User: What surface does this 63-residue minibinder cover? Its target is an aminopeptidase P family N-terminal domain-containing protein from Peptoniphilus.

Target: MHKNRIDRLIKKMEENNLAHMIISDPYAIFYLLDRKIEPGERALALYLHRDGDLKLLINELFPQDGQVGADLIWYNDVEDGIEKLSKYIKEDEVIGIDKFWSAKFLLRLQEIFPDKKYINGSDIVDAVRRVKDEEEKQLMRESSAINYKVKEELITRVFK

Starting binder: MGHKERKKEKEKERKEKIKIVKELLSLTEKMYGKIAFDPDNYGNHVINLSQNIILLKEVLKQL

Reply: The binder's two helices lie along the target helix running from E136 to V158, covering nonpolar L139, M140, I146, V150 and L154 and polar S143 and N147. The binder's connecting loop reaches a patch around target Y27, F30, R129 and K132. All structures and outcomes here are computed predictions, with no measurements behind them.

User: Choose one label for L24Q/L49P in the binder: beneficial, detrimental, or neutral.

Reply: Strongly detrimental, by prediction. L24, in the first helix, normally rests against target K149, V150 and E153, while L49, in the second, only grazes the target. The mutant cannot be placed reliably. Glutamine may be too polar here, or proline may disrupt the helix. The starting binder remains the parent sequence.

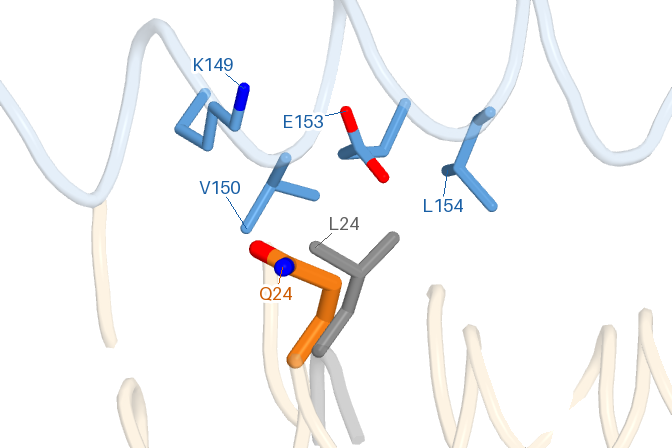
L24Q near target K149, V150, E153 and L154, with the old side chain gray, the new one orange and target residues blue. These views use one predicted model apiece and draw its polar contacts as dashes; the text follows the consensus of the predictions, so the two can differ.

User: How would L24M/T28D change the binder's engagement with the target?

Reply: Predicted engagement stays about the same. Methionine, flexible and nonpolar, keeps leucine's contacts with target K149, V150 and E153. Binder position 28 only skims target I146 and V150 before and after, which may explain why a charge is tolerated. The parent sequence stays.

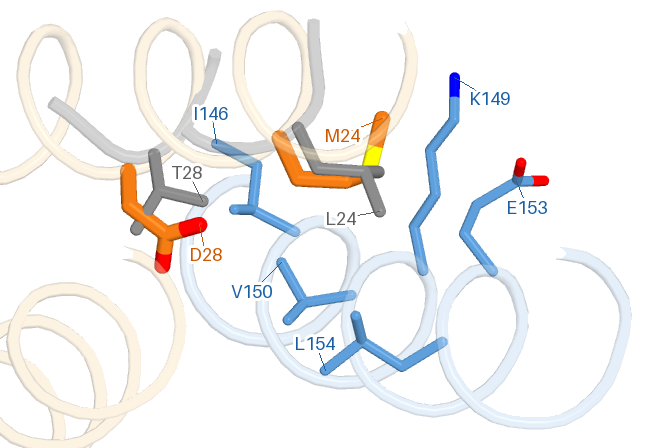
L24M/T28D beside target I146, K149, V150 and E153.

User: M31Q/D40E: keep or toss, binding-wise?

Reply: Either, as predicted binding hardly moves, so the parent sequence stands. In the first helix, Q31 retains methionine's packing on target E142, S143 and I146 and hydrogen-bonds to S143 and the L139 backbone. In the loop, E40 gains a salt bridge to target R129 but approaches the like charge of target D25. Hydrogen bonds from binder H45 and the N41 backbone disappear, perhaps offsetting the gains.

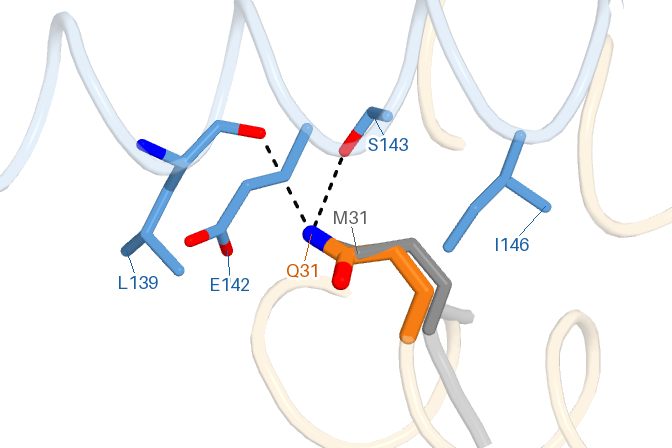
M31Q among target L139, E142, S143 and I146.

User: Is M31L/N41H beneficial, detrimental, or neutral?

Reply: Beneficial in the prediction, and this mutant becomes the parent sequence. In the loop, H41 preserves the backbone hydrogen bond to target K132 and the bond to E136, while adding packing against Y31, R129 and K132. L31 keeps most of methionine's contacts but leaves target L139. A ring that both packs and hydrogen-bonds is a plausible advantage, though neither substitution is tested alone.

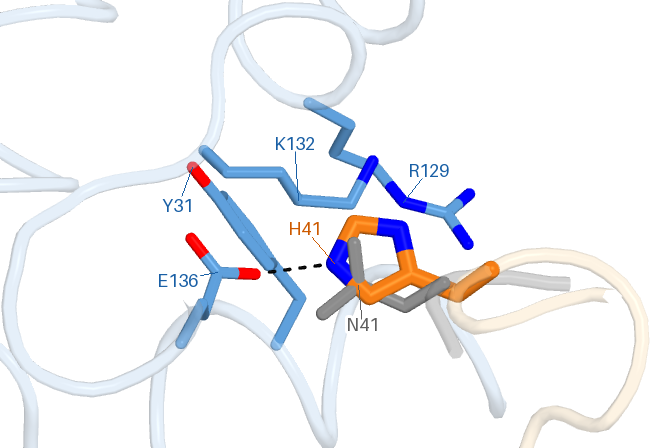
N41H with target Y31, R129, K132 and E136.

User: What would K17I/H41F do to engagement?

Reply: It is predicted to weaken it greatly. In the first helix, I17 touches target R157 instead of packing on V158 and bonding to its backbone. F41 still lies against target R129 and K132, but leaves Y31 and cannot hydrogen-bond to E136 through its ring. Losing polar anchors at either site could be responsible.

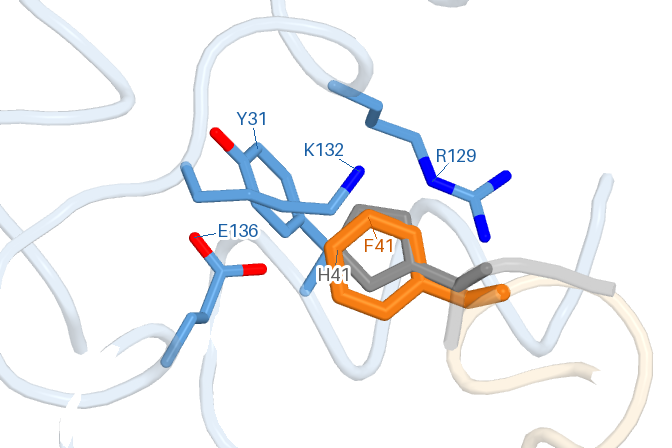
H41F with target Y31, R129, K132 and E136.

User: Keep or toss K17R/L63F?

Reply: Either; modelled binding is about the same, and the parent sequence is retained. R17 still rests on target V158 without lysine's hydrogen bond, while F63, at the binder's end, turns a faint contact with V158 into packing. That hydrogen bond appears dispensable, at least in this pairing.

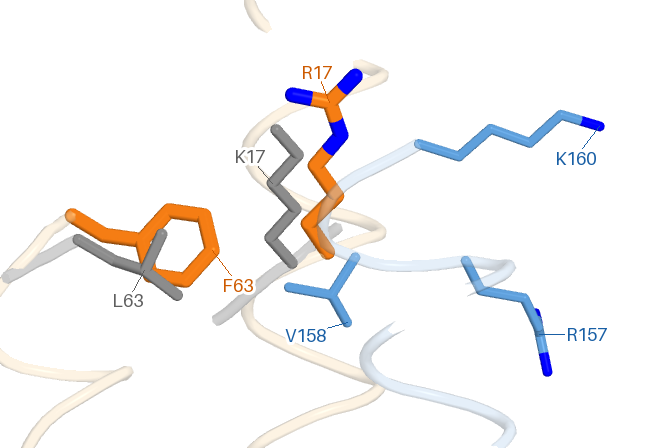
K17R/L63F near target R157, V158 and K160.

User: Which label fits I20V/H45F: beneficial, detrimental, or neutral?

Reply: Detrimental, as computed. V20, though smaller, still reaches target R157 and V158 from the first helix. In the second, F45 keeps histidine's packing on target M140 and S143 but loses the hydrogen bond to S143. The serine hydroxyl may prefer a polar neighbor, although trimming I20 could also cost something.

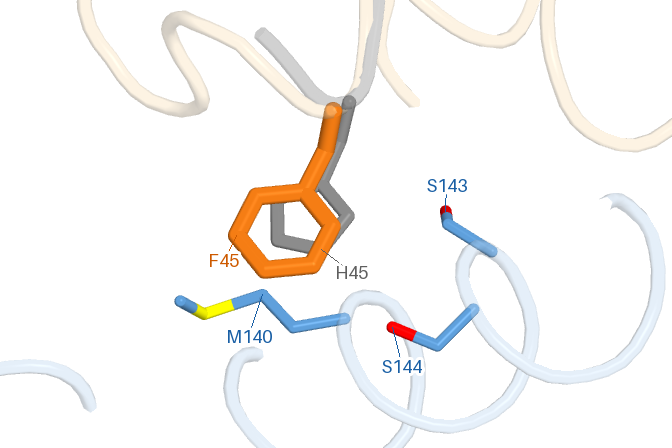
H45F against target M140, S143 and S144.

User: How would engagement respond to H45V/L49S?

Reply: It is expected to weaken sharply. The short V45 loses both the packing on target M140 and the bond to S143. S49 gains a hydrogen bond to target N147, apparently too little to compensate. Both new residues are also modest helix formers, which may matter in the second helix.

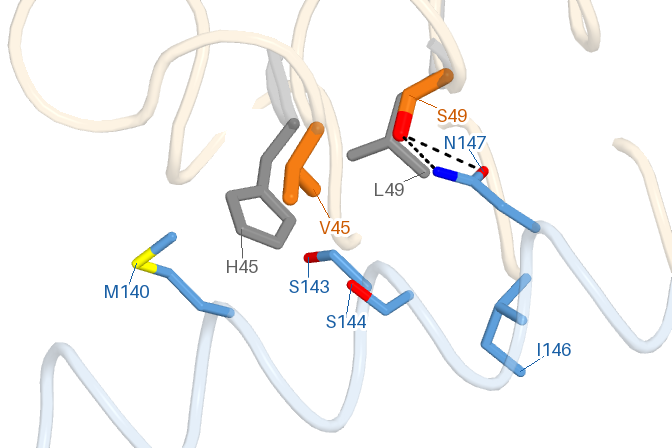
H45V/L49S along target M140, S143, I146 and N147.

User: Y42P/L49V: keep or toss?

Reply: Either, with little change in predicted binding, so neither substitution is carried forward. In the loop, P42 retains tyrosine's contact with target M140 but loses E136. V49 settles against target S143 and I146, which leucine only brushes, while binder L24 loses some packing. The changes may roughly cancel.

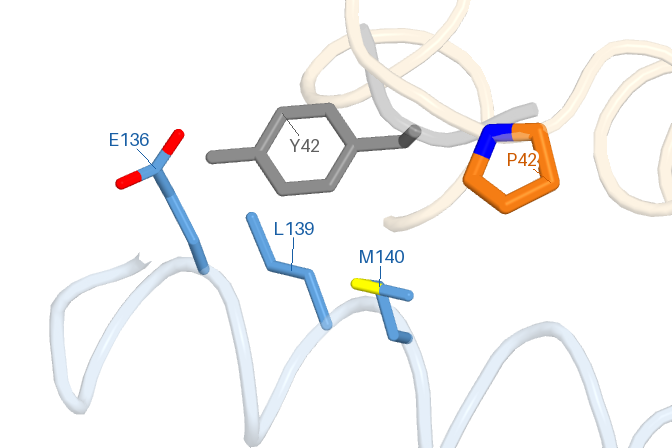
Y42P beside target E136, L139 and M140.

User: Beneficial, detrimental, or neutral for L31Q/I47K?

Reply: Predicted beneficial, making this the new parent sequence. Q31 keeps leucine's packing and adds hydrogen bonds to target S143 and the L139 backbone. Binder K34 regains a salt bridge with target E142, though binder H45 loses its bond to S143. Position 47, in the second helix, has no lasting target contact either way, but lysine may suit an exposed site. Since the earlier Q31 mutant is neutral, glutamine cannot take sole credit.

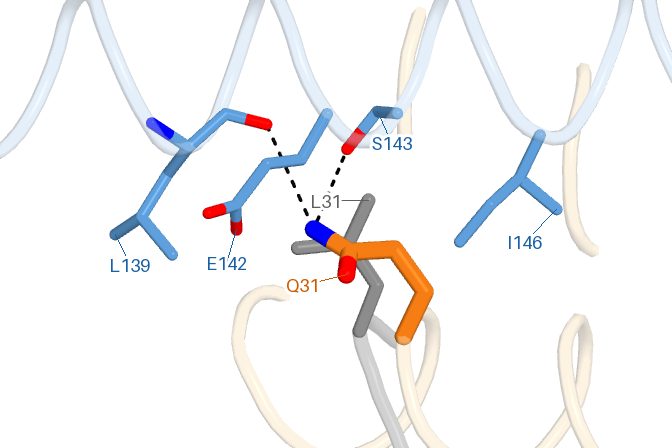
L31Q among target L139, E142, S143 and I146.

User: How would L24F/L49F alter engagement?

Reply: It weakens modelled engagement. F24 trades target K149 for L154, and F49 shifts from target N147 to S143 and I146. Binder L27, Q31 and I35 each lose packing, suggesting that the bulky rings disturb how the first helix sits.

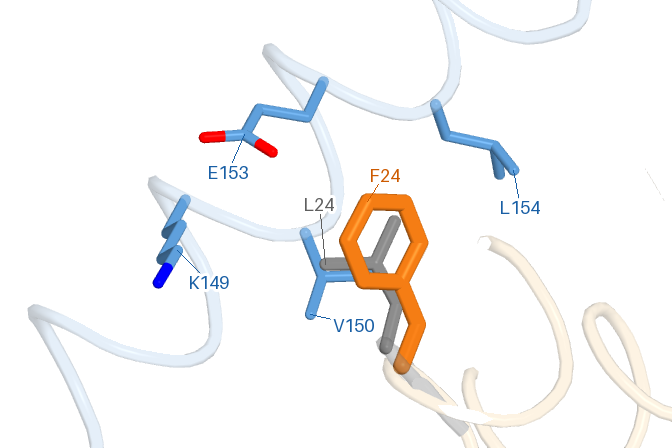
L24F near target K149, V150, E153 and L154.

User: For binding, is L55I/L56Q one to keep or toss?

Reply: Either; the prediction is about level, and the parent sequence stays. Both second-helix positions loosen from target L154, although Q56 still meets V150 and binder T28 gains contact with target I146. Close packing on L154 from these positions seems negotiable.

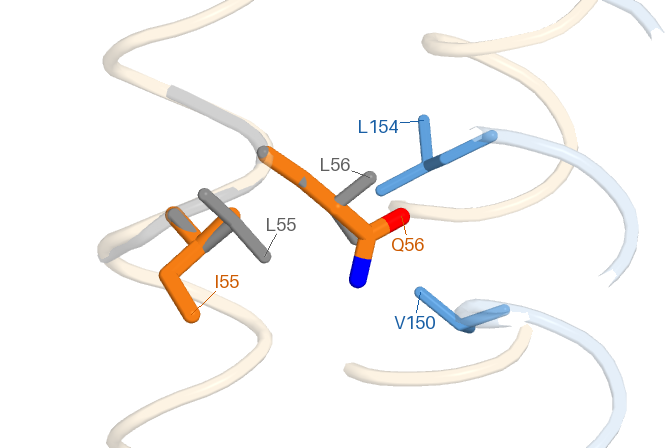
L55I/L56Q beside target V150 and L154.

User: Choose a label for L24I/I35Y: beneficial, detrimental, or neutral.

Reply: Severely detrimental, by prediction. In the parent sequence, L24 covers target K149, V150 and E153, and I35, ending the first helix, touches target L139. The mutant has no dependable placement, so contacts cannot explain the result. Isoleucine's branching near the backbone or tyrosine's bulk might fit poorly.

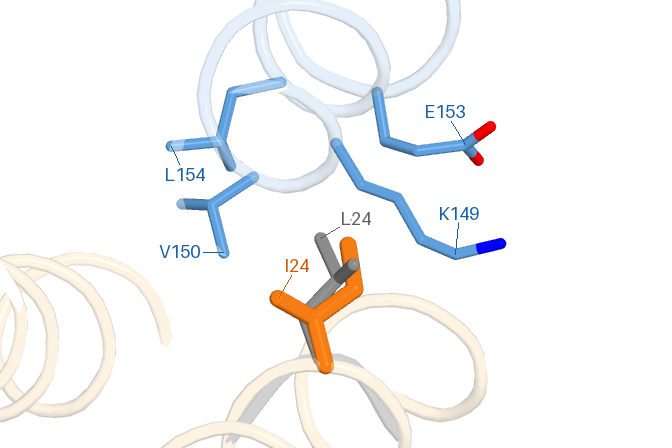
L24I laid onto the parent sequence's pose, with target K149, V150, E153 and L154.

User: What happens to engagement with L27R/D38A?

Reply: It is predicted to weaken. In the first helix, R27 largely loses leucine's contact with target K149. In the loop, A38 still touches target Y27 but has no charge to pair with R129. The missing salt bridge is a plausible cause, though R27 may contribute.

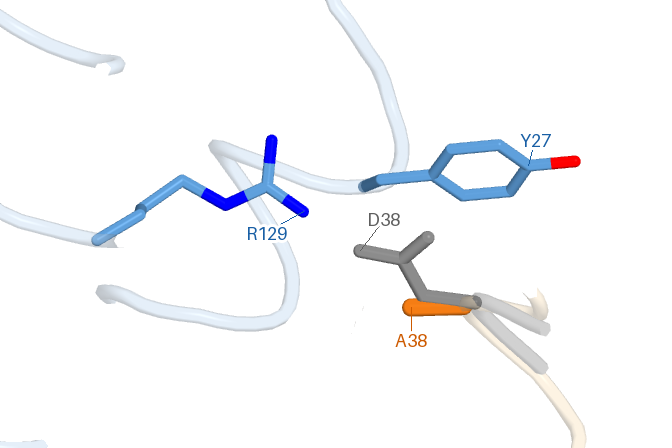
D38A with target Y27 and R129.

User: L27M/Y42Q: keep or toss?

Reply: Toss; predicted binding is much worse. M27 keeps target K149 and adds I146, but Q42 loses tyrosine's hold on target E136 and M140, and binder D38 slips off target Y27. The tolerated proline at 42 retains M140, so nonpolar contact there may matter more than an aromatic ring. The pairing leaves that uncertain.

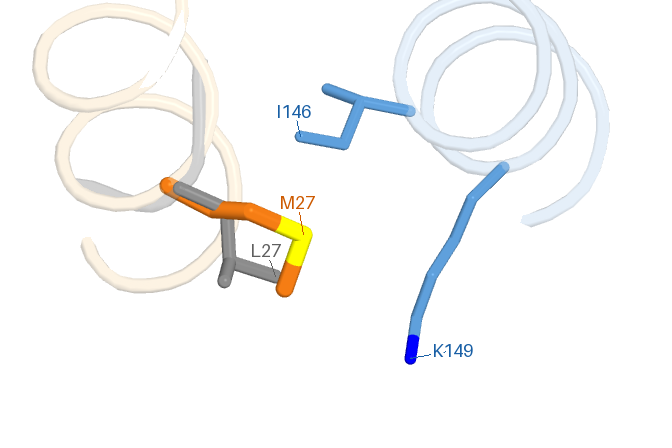
L27M beside target I146 and K149.

User: Would you label I35M/F37Y beneficial, detrimental, or neutral?

Reply: Beneficial, as modelled, and it becomes the parent sequence. The longer M35 reaches beyond target L139 to M140 and S143. In the loop, Y37 keeps target Y27, F30 and K36 but leaves E38. Binder H45 takes over from Q31 in bonding to target S143, and binder K34 loses its salt bridge. Methionine may fill this site better, but its effect cannot be separated from tyrosine's.

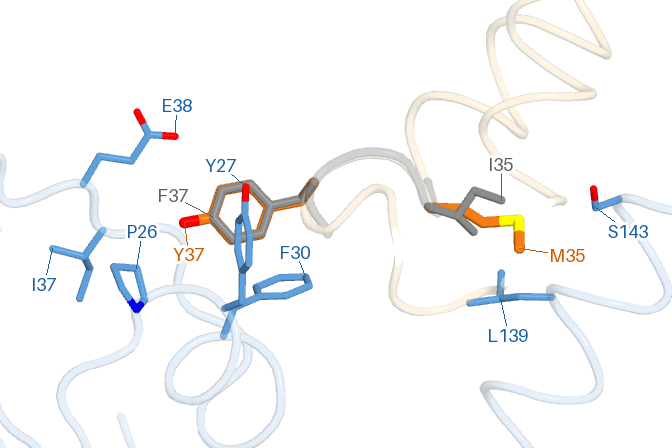
I35M/F37Y with target P26, Y27, F30, E38, L139 and S143.

User: How would G33Q/M35L change engagement?

Reply: It weakens computed engagement. L35 reaches only target L139, giving up M140 and S143, while nearby Q33 loses glycine's faint contact with target K36. The hydrogen bond to target S143 passes from binder H45 back to Q31. This fits the idea that methionine's reach helps, though replacing glycine could also matter.

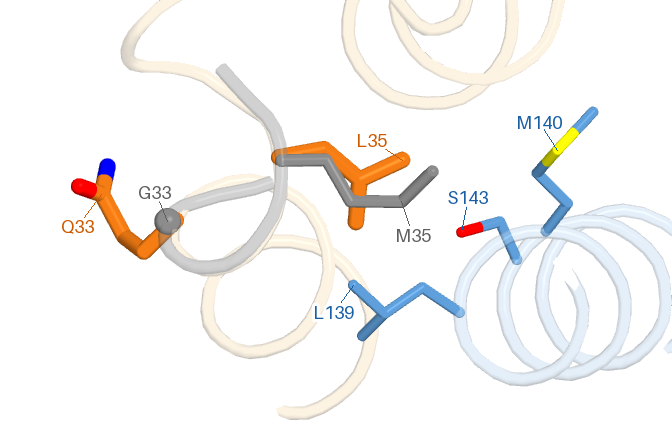
G33Q/M35L with target L139, M140 and S143.

User: Which design comes out best overall?

Reply: The one carrying M31Q/I35M/F37Y/N41H/I47K. It is predicted to bind far better than the starting binder, with a confidently modelled interface.

Final binder: MGHKERKKEKEKERKEKIKIVKELLSLTEKQYGKMAYDPDHYGNHVKNLSQNIILLKEVLKQL

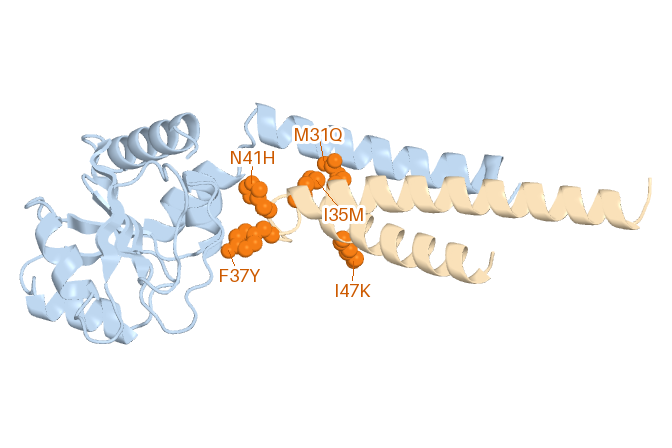
The whole final complex, with the target pale blue, the binder pale orange and side chains that differ from the start as orange spheres.

User: What does this target want from a binder?

Reply: The predictions favor nonpolar packing along the target helix, with polar partners where the target offers them. Because the substitutions come in pairs, preferences at single positions are inferences.

In the binder's first helix, they favor leucine or methionine at 24 over target V150, glutamine at 31 bonding to the target L139 backbone, and long, flexible methionine at 35 spanning target L139, M140 and S143. In the loop, they favor an aromatic at 37 against target Y27 and F30, an acid at 38 for target R129, histidine at 41 to pack and bond near target K132 and E136, and a residue at 42 that holds target M140. In the second helix, H45 suits target M140 and S143. Binder N52 bonds to target N147, though no substitution tests it.

The predictions argue against replacing either interface histidine with a purely nonpolar residue or removing the charge at 38. Glutamine, isoleucine or phenylalanine at 24, tyrosine or leucine at 35, glutamine at 42 and proline at 49 are also best avoided, as they appear only in mutants predicted to bind more weakly.